Reshaping a helical minibinder against ribosome-binding factor A

The surface this binder covers is built mostly from helices, with a short stretch of strand and some loops alongside. One part is rich in arginine and lysine, while a helix near the C-terminus offers methionine, leucine and isoleucine side chains bordered by glutamates. It belongs to ribosome-binding factor A from Desulfobulbaceae bacterium A2.

Here is the target: MAQDLHIDFNLPGLERPASARPKRVAEAVRRELAMLLLRRVQDPRLQHLGISRVEMSSDLRCARIFYALPPEADARAVRRGLERAKGFFRRQVAERLGLRYAPELIFQQDSSLEESARMAQLLSEISEELGRKEQE

And here is the starting binder, 89 residues forming three helices: SKELELLYELYILFFERMSIQYDVEKNKDKLTKEELKEYYKELKEIYKELKEILEESKHKRIREETKRQMKKVKKLMKEVKELYKKVSQ

Computed backbone of the complex, before any changes:
Amino acid sequence: MAQDLHIDFNLPGLERPASARPKRVAEAVRRELAMLLLRRVQDPRLQHLGISRVEMSSDLRCARIFYALPPEADARAVRRGLERAKGFFRRQVAERLGLRYAPELIFQQDSSLEESARMAQLLSEISEELGRKEQE
Amino acid sequence: SKELELLYELYILFFERMSIQYDVEKNKDKLTKEELKEYYKELKEIYKELKEILEESKHKRIREETKRQMKKVKKLMKEVKELYKKVSQ
């Protein structure tokens, strides 16, 4: 069980160290988006991208979302899929994290991290393998 | 589908480690003792969860990648611990 790993952001008014809170919110956003992409999003263009990091503005109104793709992925199709799903992501993030305002999400491809691209490719290959076996 | 759920967990834990690693690399001179201590605690939890994946998965590639990620987490834990010692204040 992973019950000991979460940070409880359901108590956002507990304190206000501005420099620490954007970092904690950014990590919570990253986790939520990663979970949504893996478990709730049905768009096949978005099935195997990974969220490598999130940068939050100090007022928590904007989140820059860095994502990684497998090498063979269609980056333009992914960007279109992300923009189409942006409203859904904004609502889920604000609701789950108890934010007063849904942050604006800016998606940016993180092509500088080979390790992230390799992991995204591994996820894609194994997920396809496991899905194919269940259908047979 | 149990193997698929373990794969998803592995994927999430990989990016949790990467997020910490990125912050450590970018802000090494700016991290406080308290932040380093918290990162070390988070990495210990990631390692524990990876170990549970390794114990539960029977899929060869998932097991191999989990072992690789466990090594990367241990390496980062050592780095964070060394930085903690250097930030004596």

Every structure and every verdict on binding that follows comes from computation, with no experimental measurement behind it.

At the outset, the binder's first helix makes most of the contacts, and its third lies against the target's C-terminal helix. Each step applies mutations to the best binder so far, which we call the baseline.

We begin with E16T, M18V and K41I, which together are predicted to boost binding. On the binder's first helix, Glu16 has a salt bridge to target Arg31, whereas the shorter Thr16 hydrogen-bonds to target Arg30. Binder Val18, like the methionine before it, only grazes the target, and position 41 on the second helix has no stable contact either way. Threonine may fit this charged patch better, but we cannot separate the contributions. All three mutations enter the baseline.

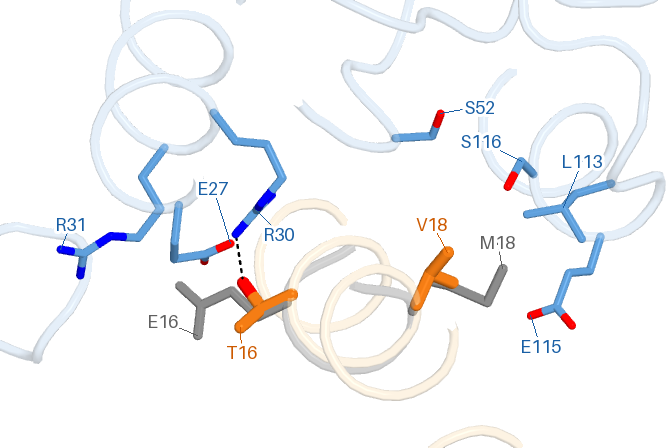
E16T and M18V near target Glu27, Arg30, Arg31 and Glu115, with old side chains gray, new ones orange and target residues blue. In every panel, a dashed line is a polar contact in that particular model; only those that persist from model to model count as bonds in the text.

Next come E5R, L13Y and E65H, and the result is inferior by the score. Binder Glu5 pairs with target Arg39, a salt bridge that arginine cannot make. On the binder's third helix, His65 keeps the glutamate's contact with target Leu122 but loses Met119, while position 13 stays out of contact. Either loss could matter, and the baseline stands.

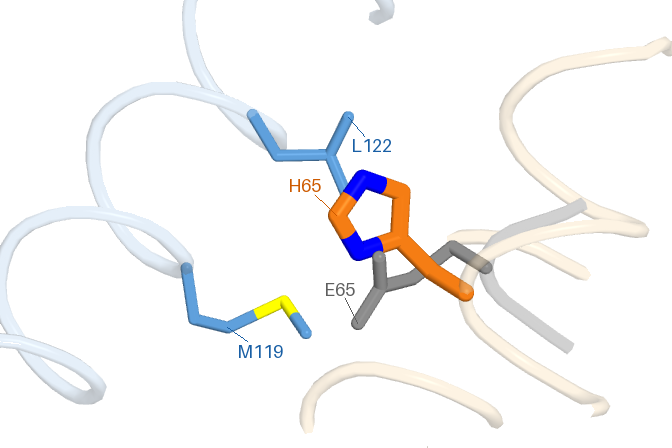
E65H beside target Met119 and Leu122.

With S1I and E42M, predicted binding is essentially unchanged. The binder's first residue gives up its hydrogen bond to target Glu134, while Met42 settles against target Arg24 and Glu27, where the glutamate had no lasting contact. Gain and loss may cancel, or both may be minor. Neither mutation is kept.

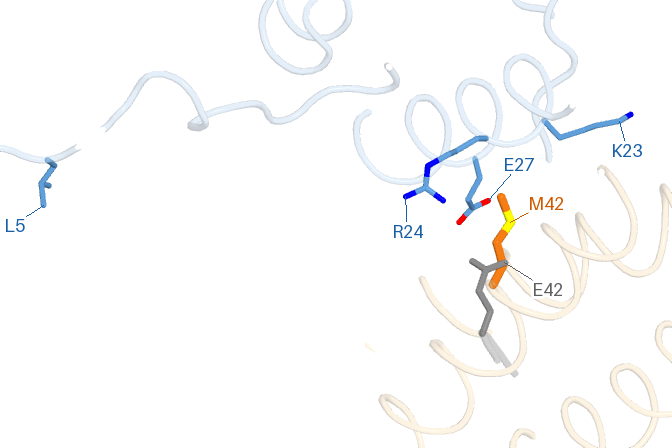
E42M with target Leu5, Lys23, Arg24 and Glu27.

F15G, on its own, is superior by the score. Binder Phe15 rests on target Gly50, Ile51, Ser52 and Ser116, and glycine surrenders nearly all of that. Its neighbors adjust: binder Ile12 gains a backbone hydrogen bond to target Arg30 and contact with Arg31, and binder Tyr8 meets target Arg39, although some contacts with target Leu38 and Leu49 go. Glycine usually costs a helix stability, so a plausible reading is that removing the ring lets this helix seat better. Gly15 is carried forward.

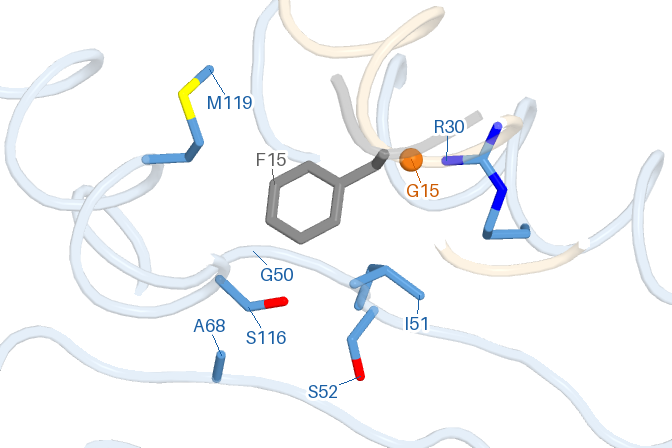
F15G among target Arg30, Gly50, Ile51, Ser52 and Ser116.

Combining E5R, Y11F and Y39F is predicted to diminish binding sharply. Binder position 5 again loses its bridge to target Arg39. Binder Phe11 keeps the tyrosine's packing against target Gly50, Met119 and Leu123, but has no hydroxyl to bond with the Gly50 backbone. Binder position 39 loses only a faint touch on target Lys23. The broken bridge is a recurring suspect, though this step cannot assign blame, and we keep the baseline.

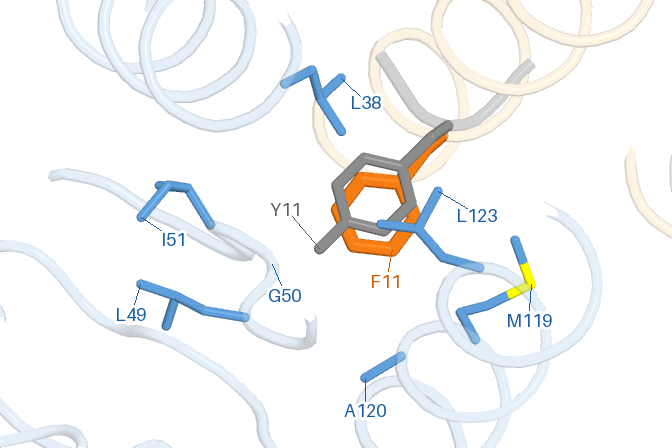
Y11F with target Leu38, Gly50, Met119 and Leu123.

The single mutation D23E proves inferior by the score and is dropped. Binder Asp23 both nestles against target Lys23 and forms a salt bridge with it. Glutamate, one methylene longer, keeps the bridge without the packing, and binder Glu38 loses the bridge it now makes to target Arg16. Length appears to matter here as well as charge.

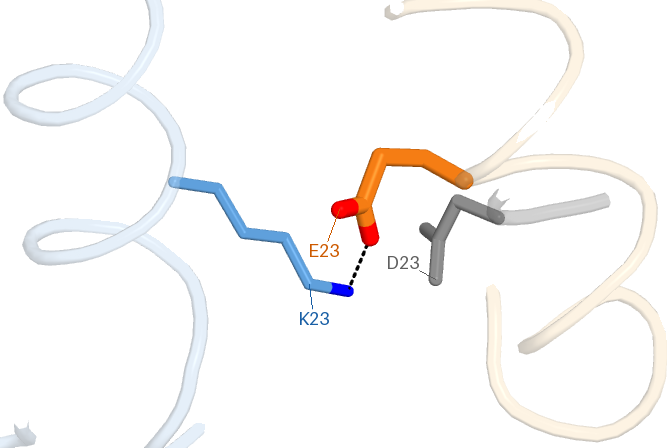
D23E next to target Lys23.

The next step brings T16E, E38D and I41E, and is predicted to diminish binding. In the current baseline, binder Thr16 hydrogen-bonds to target Glu27, Arg30 and Arg31. Glutamate pairs with Arg31 but sets a negative charge beside Glu27. On the binder's second helix, the shorter Asp38 loses target Arg16, and Glu41 lacks the isoleucine's contact with target Phe9. Any of these could hurt, and none is retained.

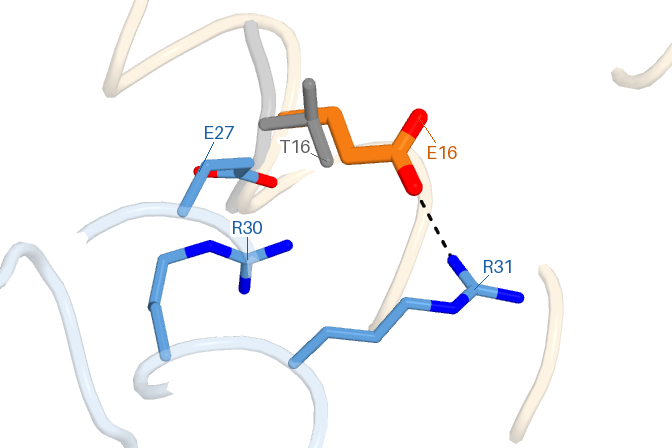
T16E facing target Glu27, Arg30 and Arg31.

E5S, V18K and R68E give a design that is far inferior by the score. Two changes look attractive: binder Lys18 turns a glancing contact into a salt bridge with target Glu115, and binder Glu68 removes a positive charge near target Arg118. But binder Ser5 cannot bridge to target Arg39. That loss may dominate, or lysine may suit position 18 poorly. The baseline stays.

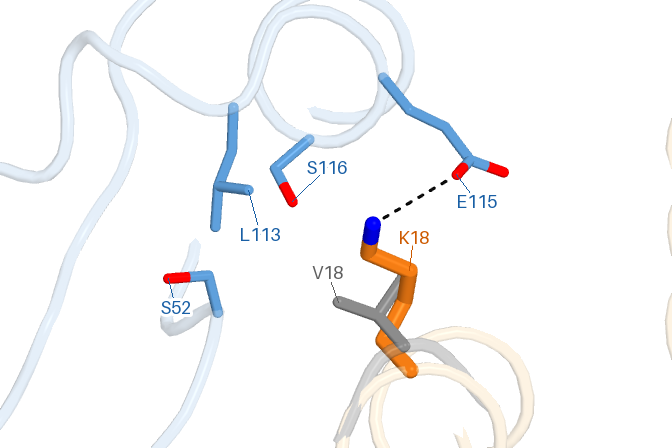
V18K with target Ser52, Leu113, Glu115 and Ser116.

Now take V18R, E38D and I41F, a set predicted to diminish binding. Binder Arg18 engages target Glu115 and Ser116, which valine only brushes. Meanwhile binder Asp38 loses the bridge to target Arg16, and binder Phe41 fails to keep the contact with target Phe9. The new polar contacts apparently do not cover the costs, and the set is discarded.

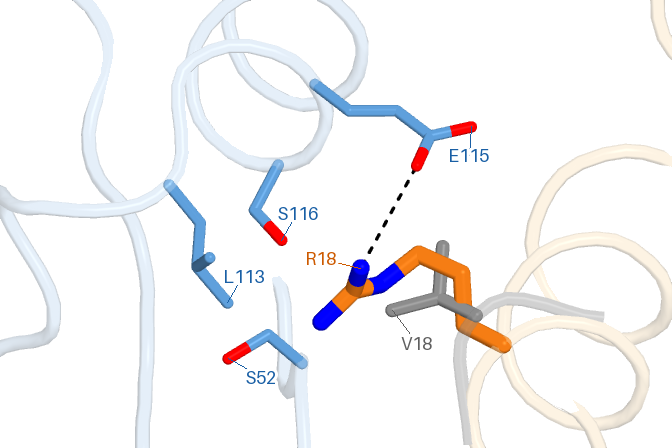
V18R with target Ser52, Leu113, Glu115 and Ser116.

Pairing E5W with E38R is markedly inferior by the score. Binder Trp5 lies against target Arg39 but offers it no opposite charge, and binder Arg38 lets go of target Arg16. Both mutations remove an acid facing an arginine, which probably explains the drop, so both glutamates stay.

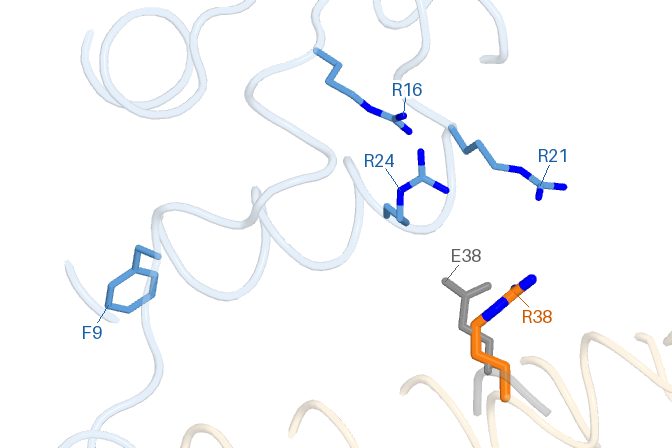
E38R near target Phe9, Arg16, Arg21 and Arg24.

L13N and K37A leave the score about level. Binder position 13 has no persistent partner before or after. Binder Lys37 touches target Ile7 and Phe9, and alanine keeps only Ile7, suggesting that the lysine's contact with Phe9 is worth little. We move on without them.

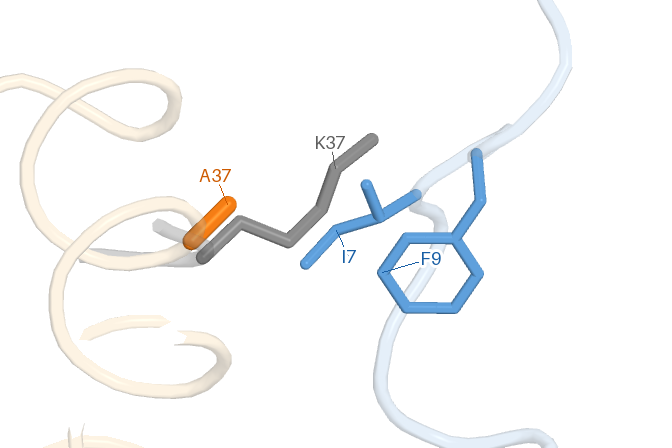
K37A beside target Ile7 and Phe9.

Together, I12V, T16E and V18M are predicted to diminish binding greatly. Binder Val12 keeps the backbone bond to target Arg30 and the contact with Arg31, but no longer reaches Ala34 or Met35. Binder Glu16 bridges to both arginines, yet again sits close to target Glu27, while binder Met18 leans on target Glu115. Thinner packing and charge repulsion are the likely costs, and nothing is carried forward.

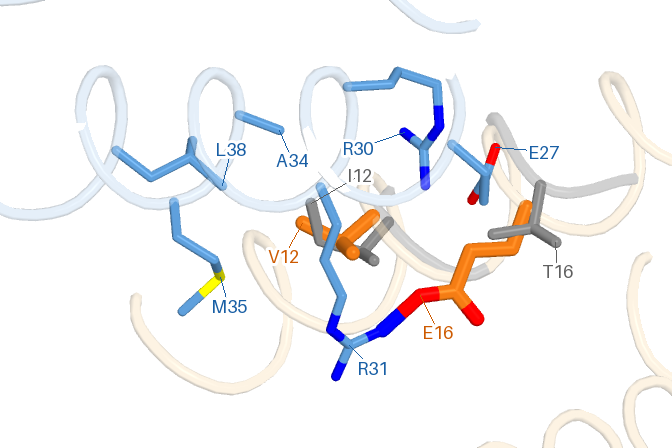
I12V and T16E against target Glu27, Arg30, Arg31, Ala34 and Met35.

A design with E5Y and I41F comes out inferior by the score. Binder Tyr5 merely skims target Arg39 where glutamate made a salt bridge, and binder Phe41 again loses target Phe9. Neither ring seems to replace what it removes, so the baseline holds.

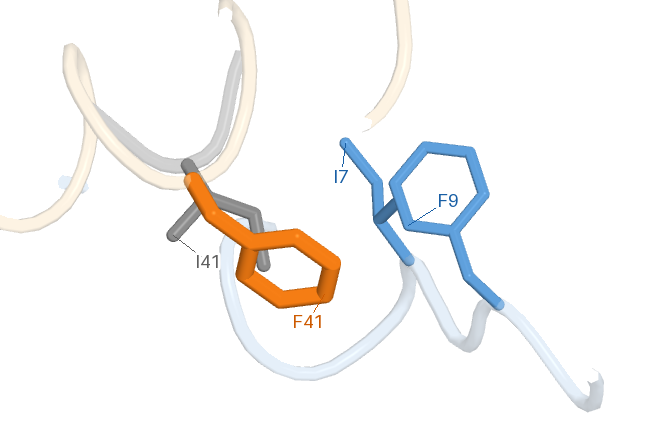
I41F with target Ile7 and Phe9.

Y11V and K28R are predicted to boost binding. Binder Val11 gives up the tyrosine's hydrogen bond and packing at target Gly50 but still meets Met119 and Leu123, and binder Ile12 shifts from target Met35 to Leu38. Binder position 28 stays clear of the target as lysine or arginine. A compact hydrophobic residue at position 11 may let the helix settle better, although the two mutations are not tested apart. Both join the baseline.

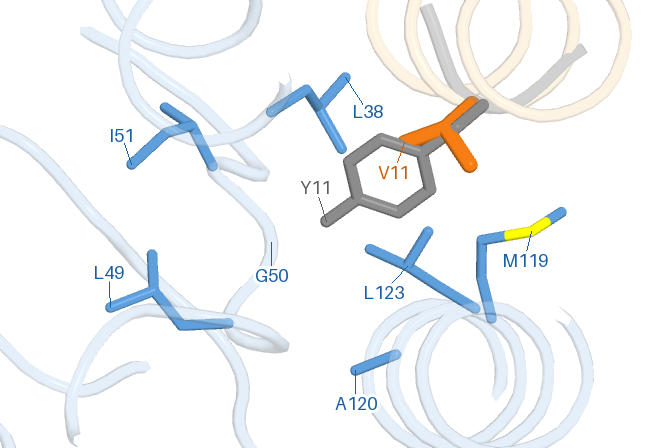
Y11V among target Leu38, Gly50, Met119 and Leu123.

Adding L4Q, L13N and K37A makes no clear difference to predicted binding. Binder Gln4 preserves the leucine's contacts with target Ser127 and Leu130 and adds a hydrogen bond to Ser127. Binder Asn13 just reaches target Arg31, and binder Ala37 loses target Phe9. These changes may be small or may offset each other, and they are not adopted.

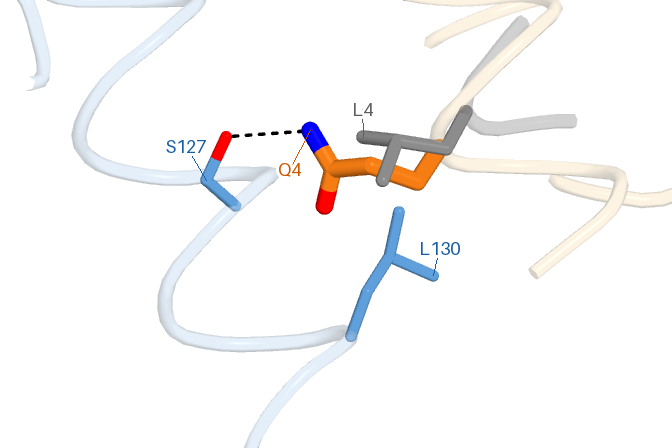
L4Q beside target Ser127 and Leu130.

L4Q and L13N, with binder Lys37 left in place, are also on a par with the baseline by the score. The same hydrogen bond to target Ser127 appears, so K37A was probably not masking a gain. Perhaps the bond only repays the cost of taking glutamine out of water. Neither mutation is kept.

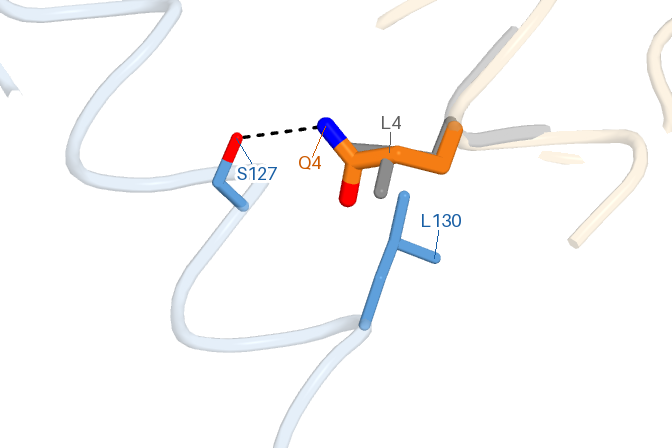
L4Q with target Ser127 and Leu130.

The best design overall carries Y11V, F15G, E16T, M18V, K28R and K41I. It is far superior to the start by the score, and its interface is modelled with confidence.

Its sequence is: SKELELLYELVILFGTRVSIQYDVEKNRDKLTKEELKEYYIELKEIYKELKEILEESKHKRIREETKRQMKKVKKLMKEVKELYKKVSQ

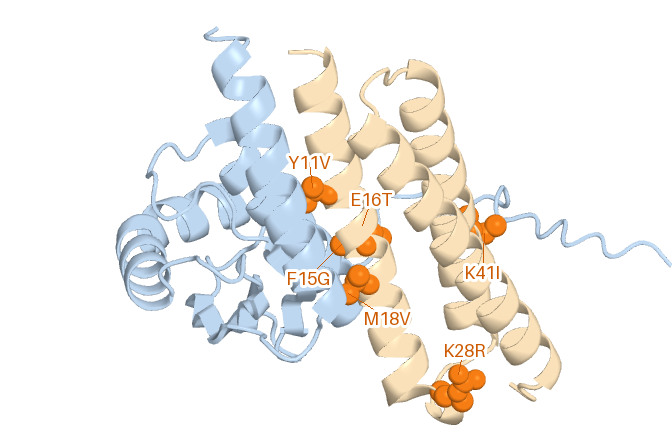
The whole final complex, with the target pale blue, the binder pale orange and side chains that differ from the start as orange spheres.

So what does this target want? The predictions favor a hydrophobic face against its C-terminal helix, with binder Leu4, Leu7, Tyr8, Val11, Phe14 and Ile62 covering target Met119, Leu123, Ile126 and Leu130. Position 4 tolerates glutamine. Along the binder's first helix, they favor a compact residue at 11, isoleucine at 12, glycine over phenylalanine at 15, and a small neutral hydrogen-bonding residue at 16, where target Glu27 sits beside two arginines. Of these preferences, only the one at 15 is isolated by a single mutation.

Around that core, the predictions favor acids facing the target's basic residues: binder Glu5 for Arg39, binder Asp23 for Lys23, and binder Glu38 for Arg16 or, in the final model, Arg24. Every step that replaces one of them loses ground, though only position 23 is changed alone. They argue against removing or resizing those acids, against returning glutamate to binder position 16, and against assuming that a larger side chain or an extra polar contact will improve the fit.